The target is dTMP kinase from Arthrobacter.

Target sequence: MTATLPVPARTAGSEEHGRSRRSRPYRVALVGIDGSGKTSAAEAVRARFAAAGEPVAVHGIYAGRKTLERWADRLGTTAERVLGRTGLSAVENVIRATMACAAYRKSRDTGGLVLFDRSLYCQLARDHSRGLVRRSFSARLLNLLPRPDLVVYFDIPPEQALARVALRGEDSETLPGLARFAAGYRALPEFRGFAVIDAGGPRADVADQLEQLIRLRRPAPGS

Starting nanobody, numbered sequentially along the chain: QVQLQESGGGSVQAGGSLTLSCAASGYTSDIIIMGWFRQAPGKENEGVAAIIIRNGGTTYADSVKGRFTISRDNAKDTVYLRMNSLKPEDTAIYYCASTGRFDRENRRNKYWGQGTQVTVSS

Predicted structure:
């Protein structure tokens, strides 16, 4: 949203001498536990691609958890206490599914590189961490939407993630909770296909890993 | 229960240095993270630095990275915030905080000190 160059607005089959042909978006989903640095890395890579004049966009696929917890906190409670694990999951599934559909729709208009900050996989991992079976709306929607071309898992020790979350003032996470969330990702059948980067290092190194991975995996022109 | 006591605050000229300390007492074996927050007049609390007790890992806010260093005393339940190259924007009440293991029955895993004033004059 900031000073990033606008995405080219060509959605119909316009023809400008080979350069303006509408290109298929390359969709990269960034996943991992809270405090893993996904948003920071997405912003860094977006800036690098924008500086190089390459079309790029970032879209969030959030569950609205901050809003839910802020609302619950005003009532002196937690979102989980009000809704239960199943109720909280149901609300999160609806919100995240809505955001996923919107993000995918926007990505069709972008062309070039599209980074999703979080994805439906995040909800599946979170639901697994709660002991819930995989029959959610997010699981069904995952099968209906185009798969991301690349899913990148940000690997970080839960203690380190907790320190980052705590520093941001986000008190809704606990060490056991983050550990279960990380285990939830590894339990997904799809995890075998995720690319893994080391998110425990300096931000610049994490952004370098993400960019290098994208450039390695993205098909060469004319593929 | 954990009690936290800050010390070392005061006034300093821009460009100067201060070191804050925070002594923890009580059930300190439950602490997994200690850190510093600050609240400038009319602003929200802002996280400054945190240290993981078990392995010494640190994290910093972007606004203080390279200028501030958090450390701990291995022999005591005390953490320090060494603040170098202080700017007027660093003026705030600095609070020590600790995070313990989640206790579901009590819902209480974070403790705060009473704060210490740091004032940086132009």
């Amino acid at each position: 949203m900031t000073a990033t160059l606008p995405v080219p607005a060509r959605t119909a089959g316009s023809e400008e001498h080979g350069r303006s042909r509408r290109s298929r978006p390359y969709r990269v989903a960034l996943v991992g536990i809270d405090g893993s640095g996904k948003t920071s890395a997405a912003e860094a890579v977006r800036a690098r691609f924008a500086a190089a004049g390459e079309p790029v966009a970032v879209h969030g696929i959030y569950a609205g958890r901050k809003t839910l917890e802020r609302w619950a906190d005003r009532l002196g409670t937690t979102a989980e206490r009000v809704l239960g694990r199943t109720g909280l999951s149901a609300v999160e599934n609806v919100i995240r599914a809505t955001m996923a559909c919107a993000a995918y729709r926007k990505s069709r208009d972008t062309g070039g590189l599209v980074l999703f900050d979080r994805s439906l996989y995040c909800q599946l991992a979170r639901d697994h961490s709660r002991g819930l079976v995989r029959r959610s709306f997010s699981a069904r929607l995952l099968n209906l939407l185009p798969r991301p071309d690349l899913v990148v898992y940000f690997d970080i020790p839960p203690e380190q993630a907790l320190a980052r979350v705590a520093l941001r003032g986000e008190d809704s996470e606990t060490l056991p909770g983050l550990a279960r969330f990380a285990a939830g990702y590894r339990a997904l059948p799809e995890f075998r296909g995720f690319a893994v980067i080391d998110a425990g290092g300096p931000r610049a190194d994490v952004a370098d890993q993400l960019e290098q991975l994208i450039r390695l995996r993205r098909p060469a022109p004319g593929s | 229960q954990v009690q936290l006591q800050e010390s070392g605050g005061g006034s300093v000229q821009a460009g100067g240095s201060l070191t804050l300390s925070c002594a923890a007492s009580g059930y300190t074996s439950d602490i997994i993270i200690m850190g510093w927050f600050r609240q400038a007049p009319g602003k929200e609390n802002e996280g400054v630095a945190a240290i993981i007790i078990r392995n010494g890992g640190t994290t910093y806010a972007d606004s203080v990275k390279g200028r501030f260093t958090i450390s701990r005393d291995n022999a005591k339940d005390t953490v320090y915030l060494r603040m170098n190259s202080l700017k007027p924007e660093d003026t705030a009440i600095y609070y020590c905080a600790s995070t313990g293991r989640f206790d579901r029955e009590n819902r209480r895993n974070k403790y705060w000190g009473q704060g210490t004033q740091v004032t940086v004059s132009s």

All structures and binding outcomes here are computed predictions, not measurements.

## Round 1: positions 99 and 110

Thr99Tyr + Lys110Thr changes two residues in the binder's CDR3: Thr99 grazes target Ala166, and Lys110 forms a salt bridge with target Asp171. The variant ranks far worse than the start, with no reliable docking. The lost charge pair or the bulky tyrosine could be responsible.

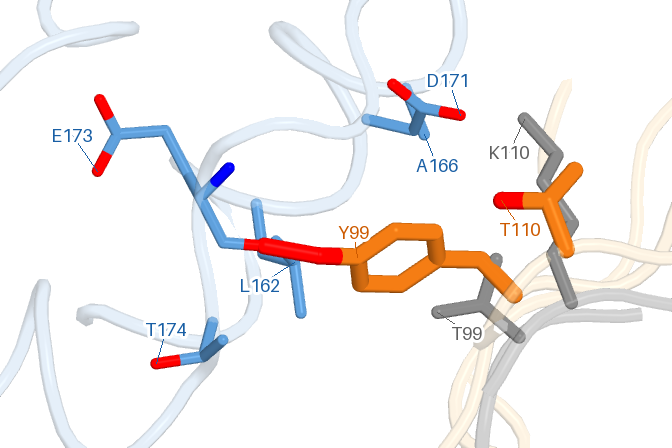
Thr99Tyr + Lys110Thr near target Ala166 and Asp171, with old side chains gray, new ones orange and target residues blue. These views use one predicted model apiece and draw its polar contacts as dashes; the text goes by what most predictions agree on, which may be fewer bonds.

## Round 2: positions 105 and 108

Glu105Gly + Arg108Gln replaces two charged CDR3 residues that have no steady target contact. The result is expected to be a stronger binder and becomes the best design so far. Gln108 packs against target Leu162 and Thr174 and hydrogen-bonds to the Leu175 backbone, while binder Ile32 loses its packing on Leu175. Gly105 brushes target Thr174. Glutamine's amide and glycine's flexibility may both help the loop settle.

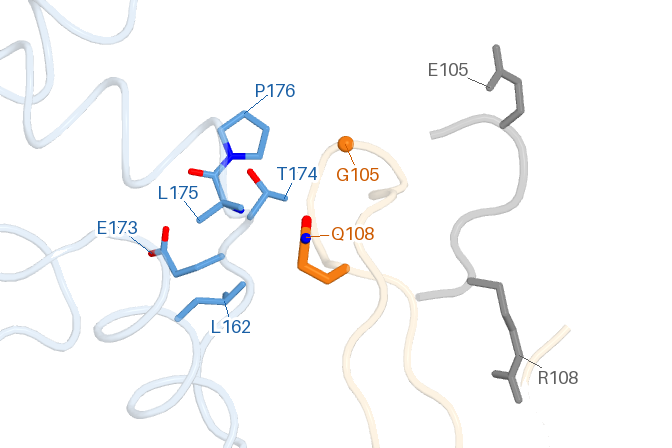
Glu105Gly + Arg108Gln near target Leu162, Thr174 and Leu175, with the old binder overlaid on the new pose.

## Round 3: positions 33 and 58

In Ile33Val + Thr58Gln, the original CDR1 isoleucine packs against target Leu162 and Ala163, and the CDR2 threonine just reaches target Gln160. This is a much poorer predicted binder. Val33 keeps both partners and Gln58 finds no steady one, so the contacts do little to explain the drop.

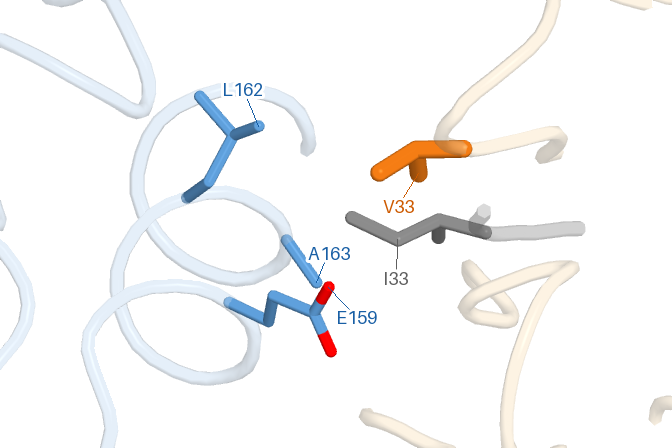
Ile33Val beside target Glu159, Leu162 and Ala163.

## Round 4: positions 33 and 59

Ile33Ser + Thr59Ile alters the same CDR1 contact and a CDR2 threonine resting on target Ala163, Arg164 and Leu167. It ranks far worse, and its placement is uncertain. A small, polar serine probably covers target Leu162 poorly, though Ile59 may contribute.

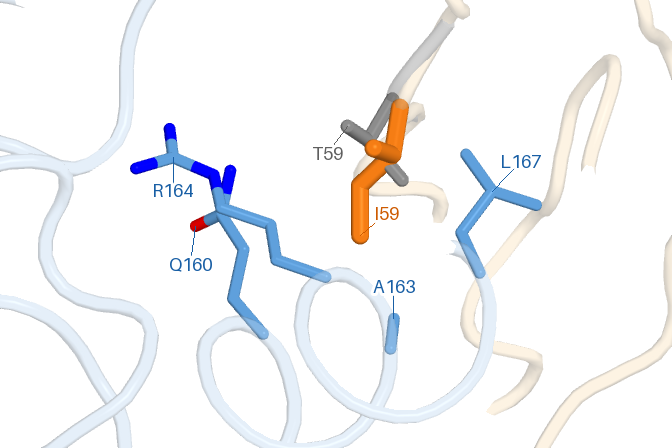
Thr59Ile overlaid on the earlier pose, near target Ala163, Arg164 and Leu167.

## Round 5: positions 54 and 108

Arg54Ser + Gln108Ala replaces the CDR2 arginine salt-bridged to target Glu159 and the glutamine bonded to the target's Leu175 backbone. The variant is expected to be a weaker binder. Ser54 only skims Glu159 and Ala108 only skims target Asp171, Glu173 and Thr174, although binder Ile32 regains its Leu175 packing. Either lost polar interaction could account for the decline.

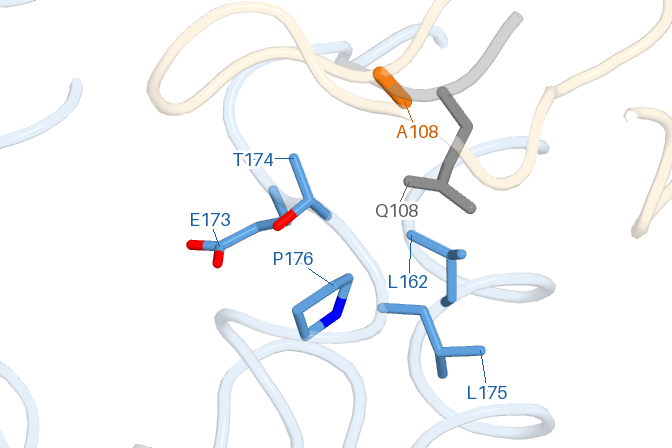
Gln108Ala near target Leu162, Thr174 and Leu175.

## Round 6: positions 33 and 110

Ile33Val + Lys110Leu changes the isoleucine on target Leu162 and Ala163 and a lysine that, in this design, merely grazes target Ala166. It ranks far worse, without a dependable pose. Both Val33 variants fare badly, hinting that isoleucine's extra carbon matters, but losing a positive charge near an acidic target loop may also hurt.

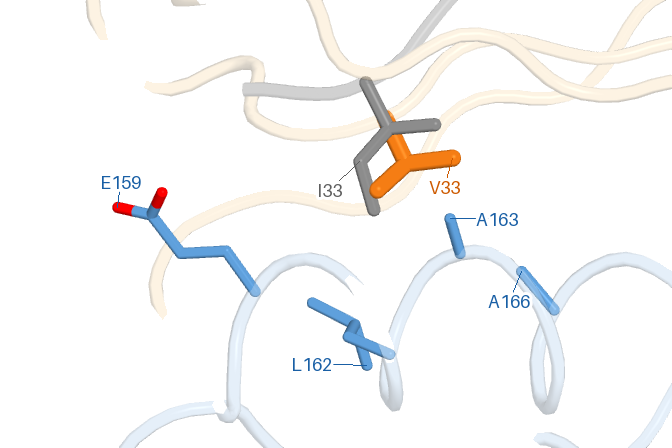
Ile33Val near target Leu162, Ala163 and Ala166.

## Round 7: positions 105 and 106

Gly105Ser + Asn106Lys changes CDR3 neighbors that lightly touch target Thr174, with Asn106 also brushing target Thr78, Ser172 and Glu173. The pair gives a much poorer predicted binder. Neither new residue holds a steady contact. Binder Asp103 and Gln108 lose their packing on Thr174, and Gln108 also leaves target Leu162, while Ile32 returns to target Leu175. This suggests that CDR3 has shifted.

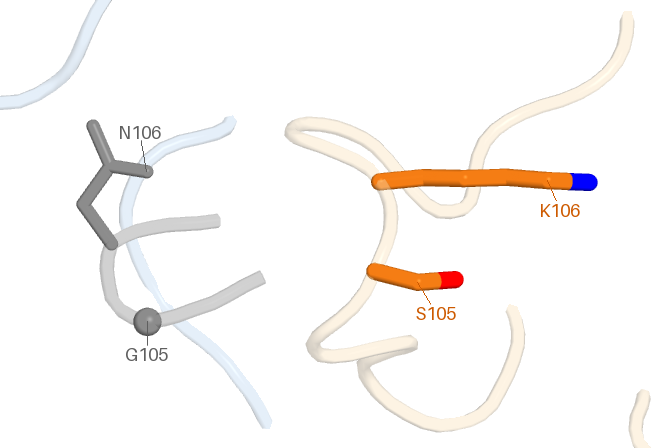
Gly105Ser + Asn106Lys, with the old binder overlaid on the new pose and no target residue close enough to draw.

## Round 8: positions 59 and 106

Thr59Trp + Asn106Gln enlarges the threonine on target Ala163, Arg164 and Leu167 and the asparagine skimming target Thr78 and Ser172 through Thr174. The variant ranks far worse and has no convincing placement. Tryptophan may be too large to sit against the target helix, though the longer Gln106 could also interfere.

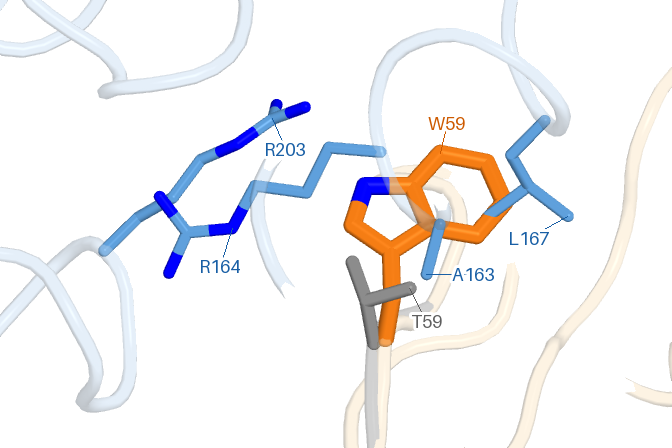
Thr59Trp overlaid on the earlier pose, near target Ala163, Arg164, Leu167 and Arg203.

## Round 9: positions 32 and 99

Ile32Ala + Thr99Ile changes a CDR1 residue that grazes target Leu162 and Leu175 and a CDR3 residue that grazes Leu162. It ranks better and is carried forward as the best design so far. Ala32 still brushes Leu175, and Ile99 lightly meets Leu162 and target Ala166. Binder Gln108 trades its Leu162 and Leu175 contacts for packing on target Asp171 and hydrogen bonds to the backbone of target Glu170 and Glu173. Redistributing nonpolar bulk may seat CDR3 better, but neither change is tested alone.

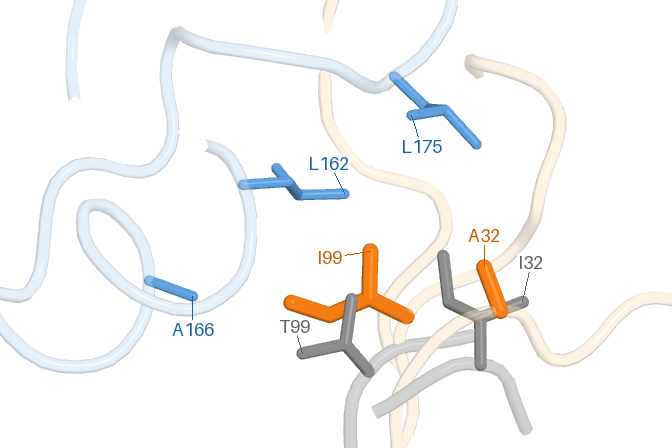
Ile32Ala + Thr99Ile near target Leu162, Ala166 and Leu175.

## Round 10: positions 33 and 54

Ile33Trp + Arg54Tyr puts aromatic rings in place of the isoleucine on target Leu162 and Ala163 and the arginine paired with target Glu159. A much weaker binder is expected, and no reliable pose emerges. Tryptophan may crowd the helix, and tyrosine cannot form the salt bridge.

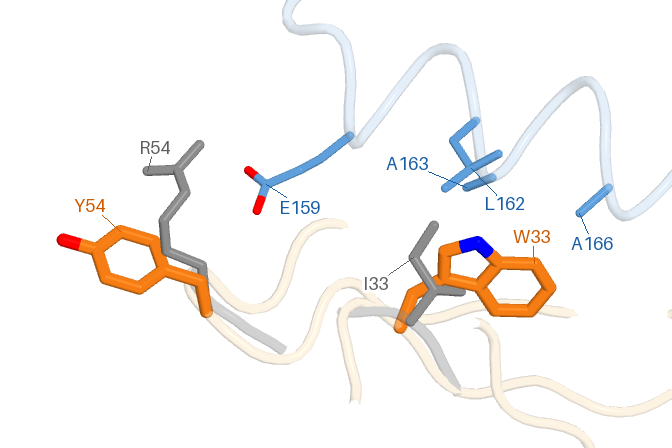
Ile33Trp + Arg54Tyr overlaid on the earlier pose, near target Glu159, Leu162 and Ala163.

## Round 11: positions 105 and 108

Gly105Leu + Gln108Ala replaces a glycine now without steady target contact and the glutamine holding target Glu170, Asp171 and Glu173. It ranks far worse. Leu105 finds no steady partner and Ala108 loses the hydrogen bonds, although binder Asp103 gains a salt bridge with target Arg180. As in round 7, the loop may miss glycine's backbone freedom.

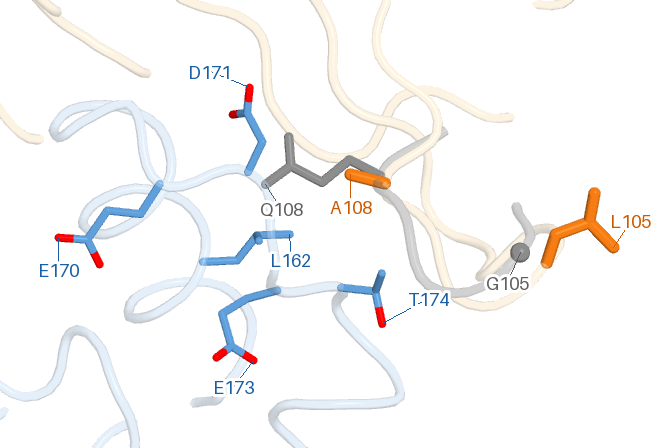
Gly105Leu + Gln108Ala near target Glu170, Asp171 and Glu173.

## Round 12: positions 102 and 108

Phe102Asn + Gln108Ala changes a CDR3 ring that grazes target Pro176, along with the same hydrogen-bonding glutamine. The variant ranks about the same and is not kept. Asn102 still grazes Pro176, and Ala108 only brushes target Glu173 and Thr174. Unless Asn102 compensates, the glutamine's bonds look dispensable, which points toward Leu105 in round 11 and, less directly, Ser54 in round 5.

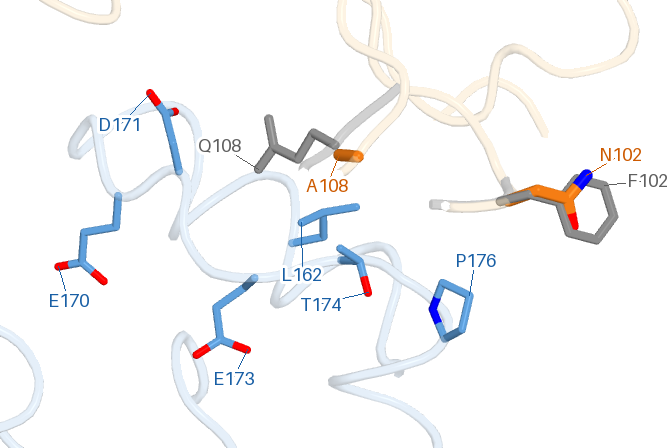
Phe102Asn + Gln108Ala near target Glu173, Thr174 and Pro176.

## Round 13: positions 33 and 101

Ile33Asp + Arg101Leu changes the isoleucine on target Leu162 and Ala163 and a CDR3 arginine lightly touching target Leu175 and Pro176. This is a far poorer predicted binder, with uncertain docking. Aspartate probably suits a nonpolar patch beside target Glu159 badly, though Leu101 may share the cost.

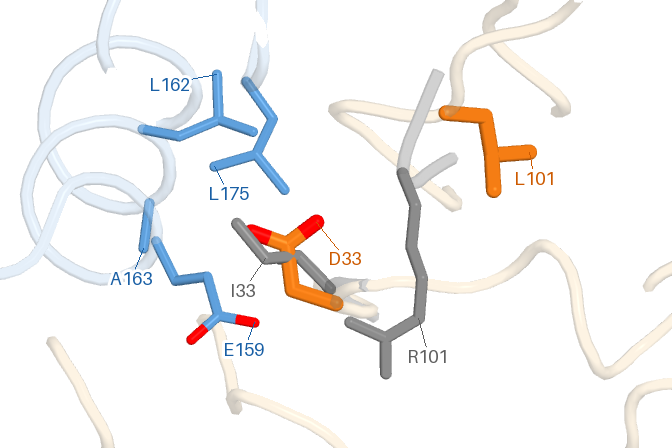
Ile33Asp + Arg101Leu overlaid on the earlier pose, near target Glu159, Leu162, Ala163 and Leu175.

## Round 14: positions 103 and 106

In Asp103Trp + Asn106Tyr, the original CDR3 aspartate packs against target Thr174 and Pro176, and the asparagine skims target Glu80, Ser172 and Thr174. The variant ranks far worse. Trp103 keeps only Pro176, and Tyr106 leans on target Thr78. Binder Gly47 loses its backbone hydrogen bond to target Leu167, and Gln108 releases target Glu170 and Asp171, so the rings may lever the binder out of position.

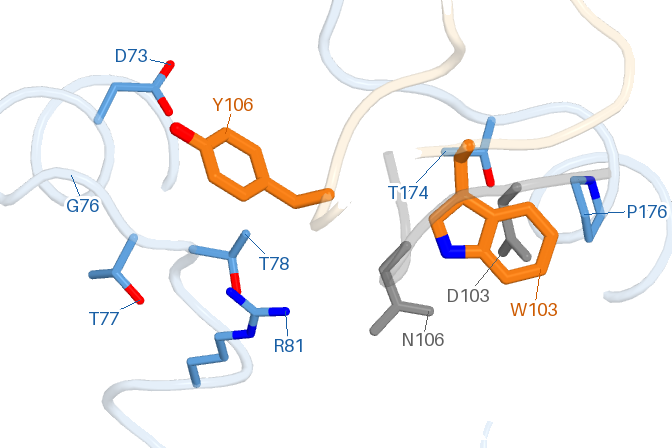
Asp103Trp + Asn106Tyr near target Thr78, Thr174 and Pro176.

## Round 15: positions 50 and 101

Ala50Phe + Arg101Pro changes a CDR2 alanine packed against target Leu167 and the arginine grazing target Leu175 and Pro176. It is expected to be a much weaker binder. Phe50 covers target Ala166 and Leu167, but framework Phe37 loses both, and binder Gln108 loses its bond to target Glu170. The new ring seems to displace existing packing. Pro101 keeps the light contacts but may distort CDR3.

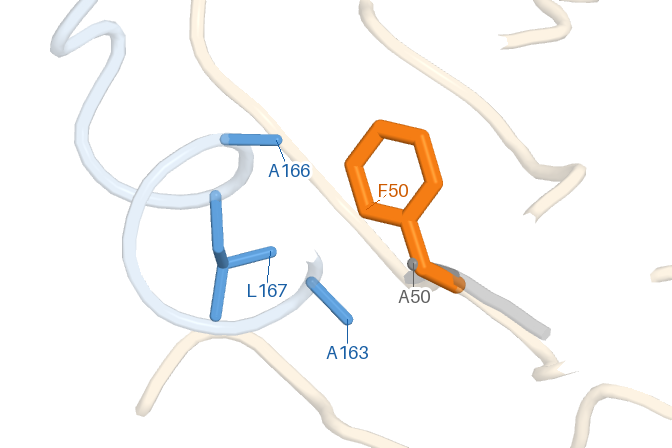
Ala50Phe beside target Ala163, Ala166 and Leu167.

## Round 16: positions 50 and 103

Ala50Arg + Asp103Ile replaces the alanine on target Leu167 and the aspartate on target Thr174 and Pro176. It ranks far worse and docks differently. Arg50 packs on target Asp208 and pairs with Glu211, but sits near the like-charged target Arg48. Ile103 makes backbone hydrogen bonds with target Ala3 and Thr4 and packs on Leu5, Leu213 and Leu216. The original site probably cannot accommodate a long, charged side chain against Leu167.

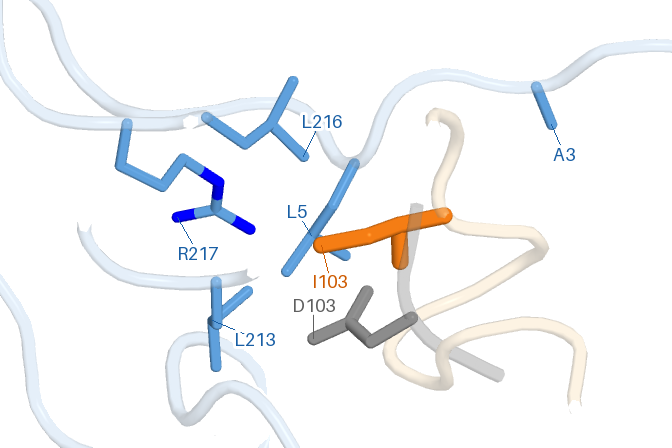
Asp103Ile near target Ala3, Leu5, Leu213 and Leu216, with the old binder overlaid on the new pose.

## Round 17: positions 59 and 108

Thr59Val + Gln108Lys changes the threonine now packed only against target Leu167 and the glutamine holding target Glu170, Asp171 and Glu173. The variant is a comparable predicted binder and is not kept. Val59, shaped much like threonine, packs on target Ala163, Arg164 and Leu167. Lys108 rests on target Asp171 and Ser172 without the backbone bonds, again suggesting a tolerant position.

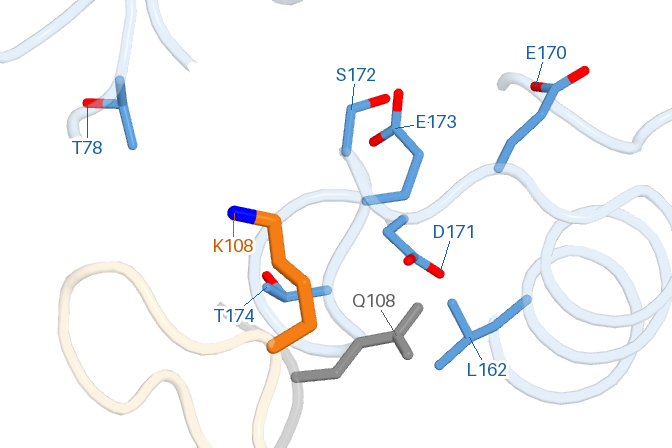
Gln108Lys near target Glu170, Asp171, Ser172 and Glu173.

## The overall best design

The best design comes from round 9 and carries Ile32Ala + Thr99Ile + Glu105Gly + Arg108Gln. It ranks far better than the start, and its interface is predicted with confidence.

Final sequence: QVQLQESGGGSVQAGGSLTLSCAASGYTSDIAIMGWFRQAPGKENEGVAAIIIRNGGTTYADSVKGRFTISRDNAKDTVYLRMNSLKPEDTAIYYCASIGRFDRGNRQNKYWGQGTQVTVSS

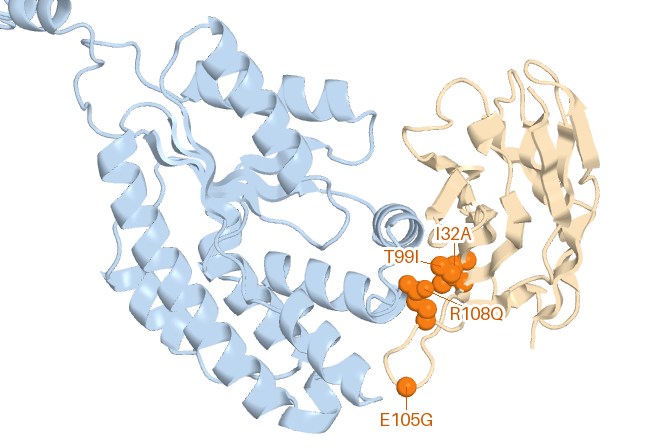
The whole final complex, with the target pale blue, the binder pale orange and side chains that differ from the start as orange spheres.

## What this target wants

The predictions favor close, mostly nonpolar packing along the target helix from Glu159 to Leu167. Binder Ile33 covers Leu162 and Ala163, and Ile52 meets Glu159 and Gln160. Phe37, a small Ala50 and a compact threonine or valine at 59 surround Leu167, to which Gly47 makes a backbone hydrogen bond. Positive side chains at binder positions 54 and 110 pair with target Glu159 and Asp171.

Along the adjoining target loop, the models favor binder Asp103 against Thr174 and Pro176, with glycine at 105 and asparagine at 106. Gln108 bonds to that loop's backbone, though alanine and lysine each appear tolerable in one pairing. Alanine at 32 with isoleucine at 99 is favored as a pair.

The predictions disfavor replacing binder Ile33, Arg101 or Gly105, removing the charge at 54 or 110, and adding bulk at 50, 59, 103 or 106. Every change was tested with a partner, so these preferences for single positions remain inferences.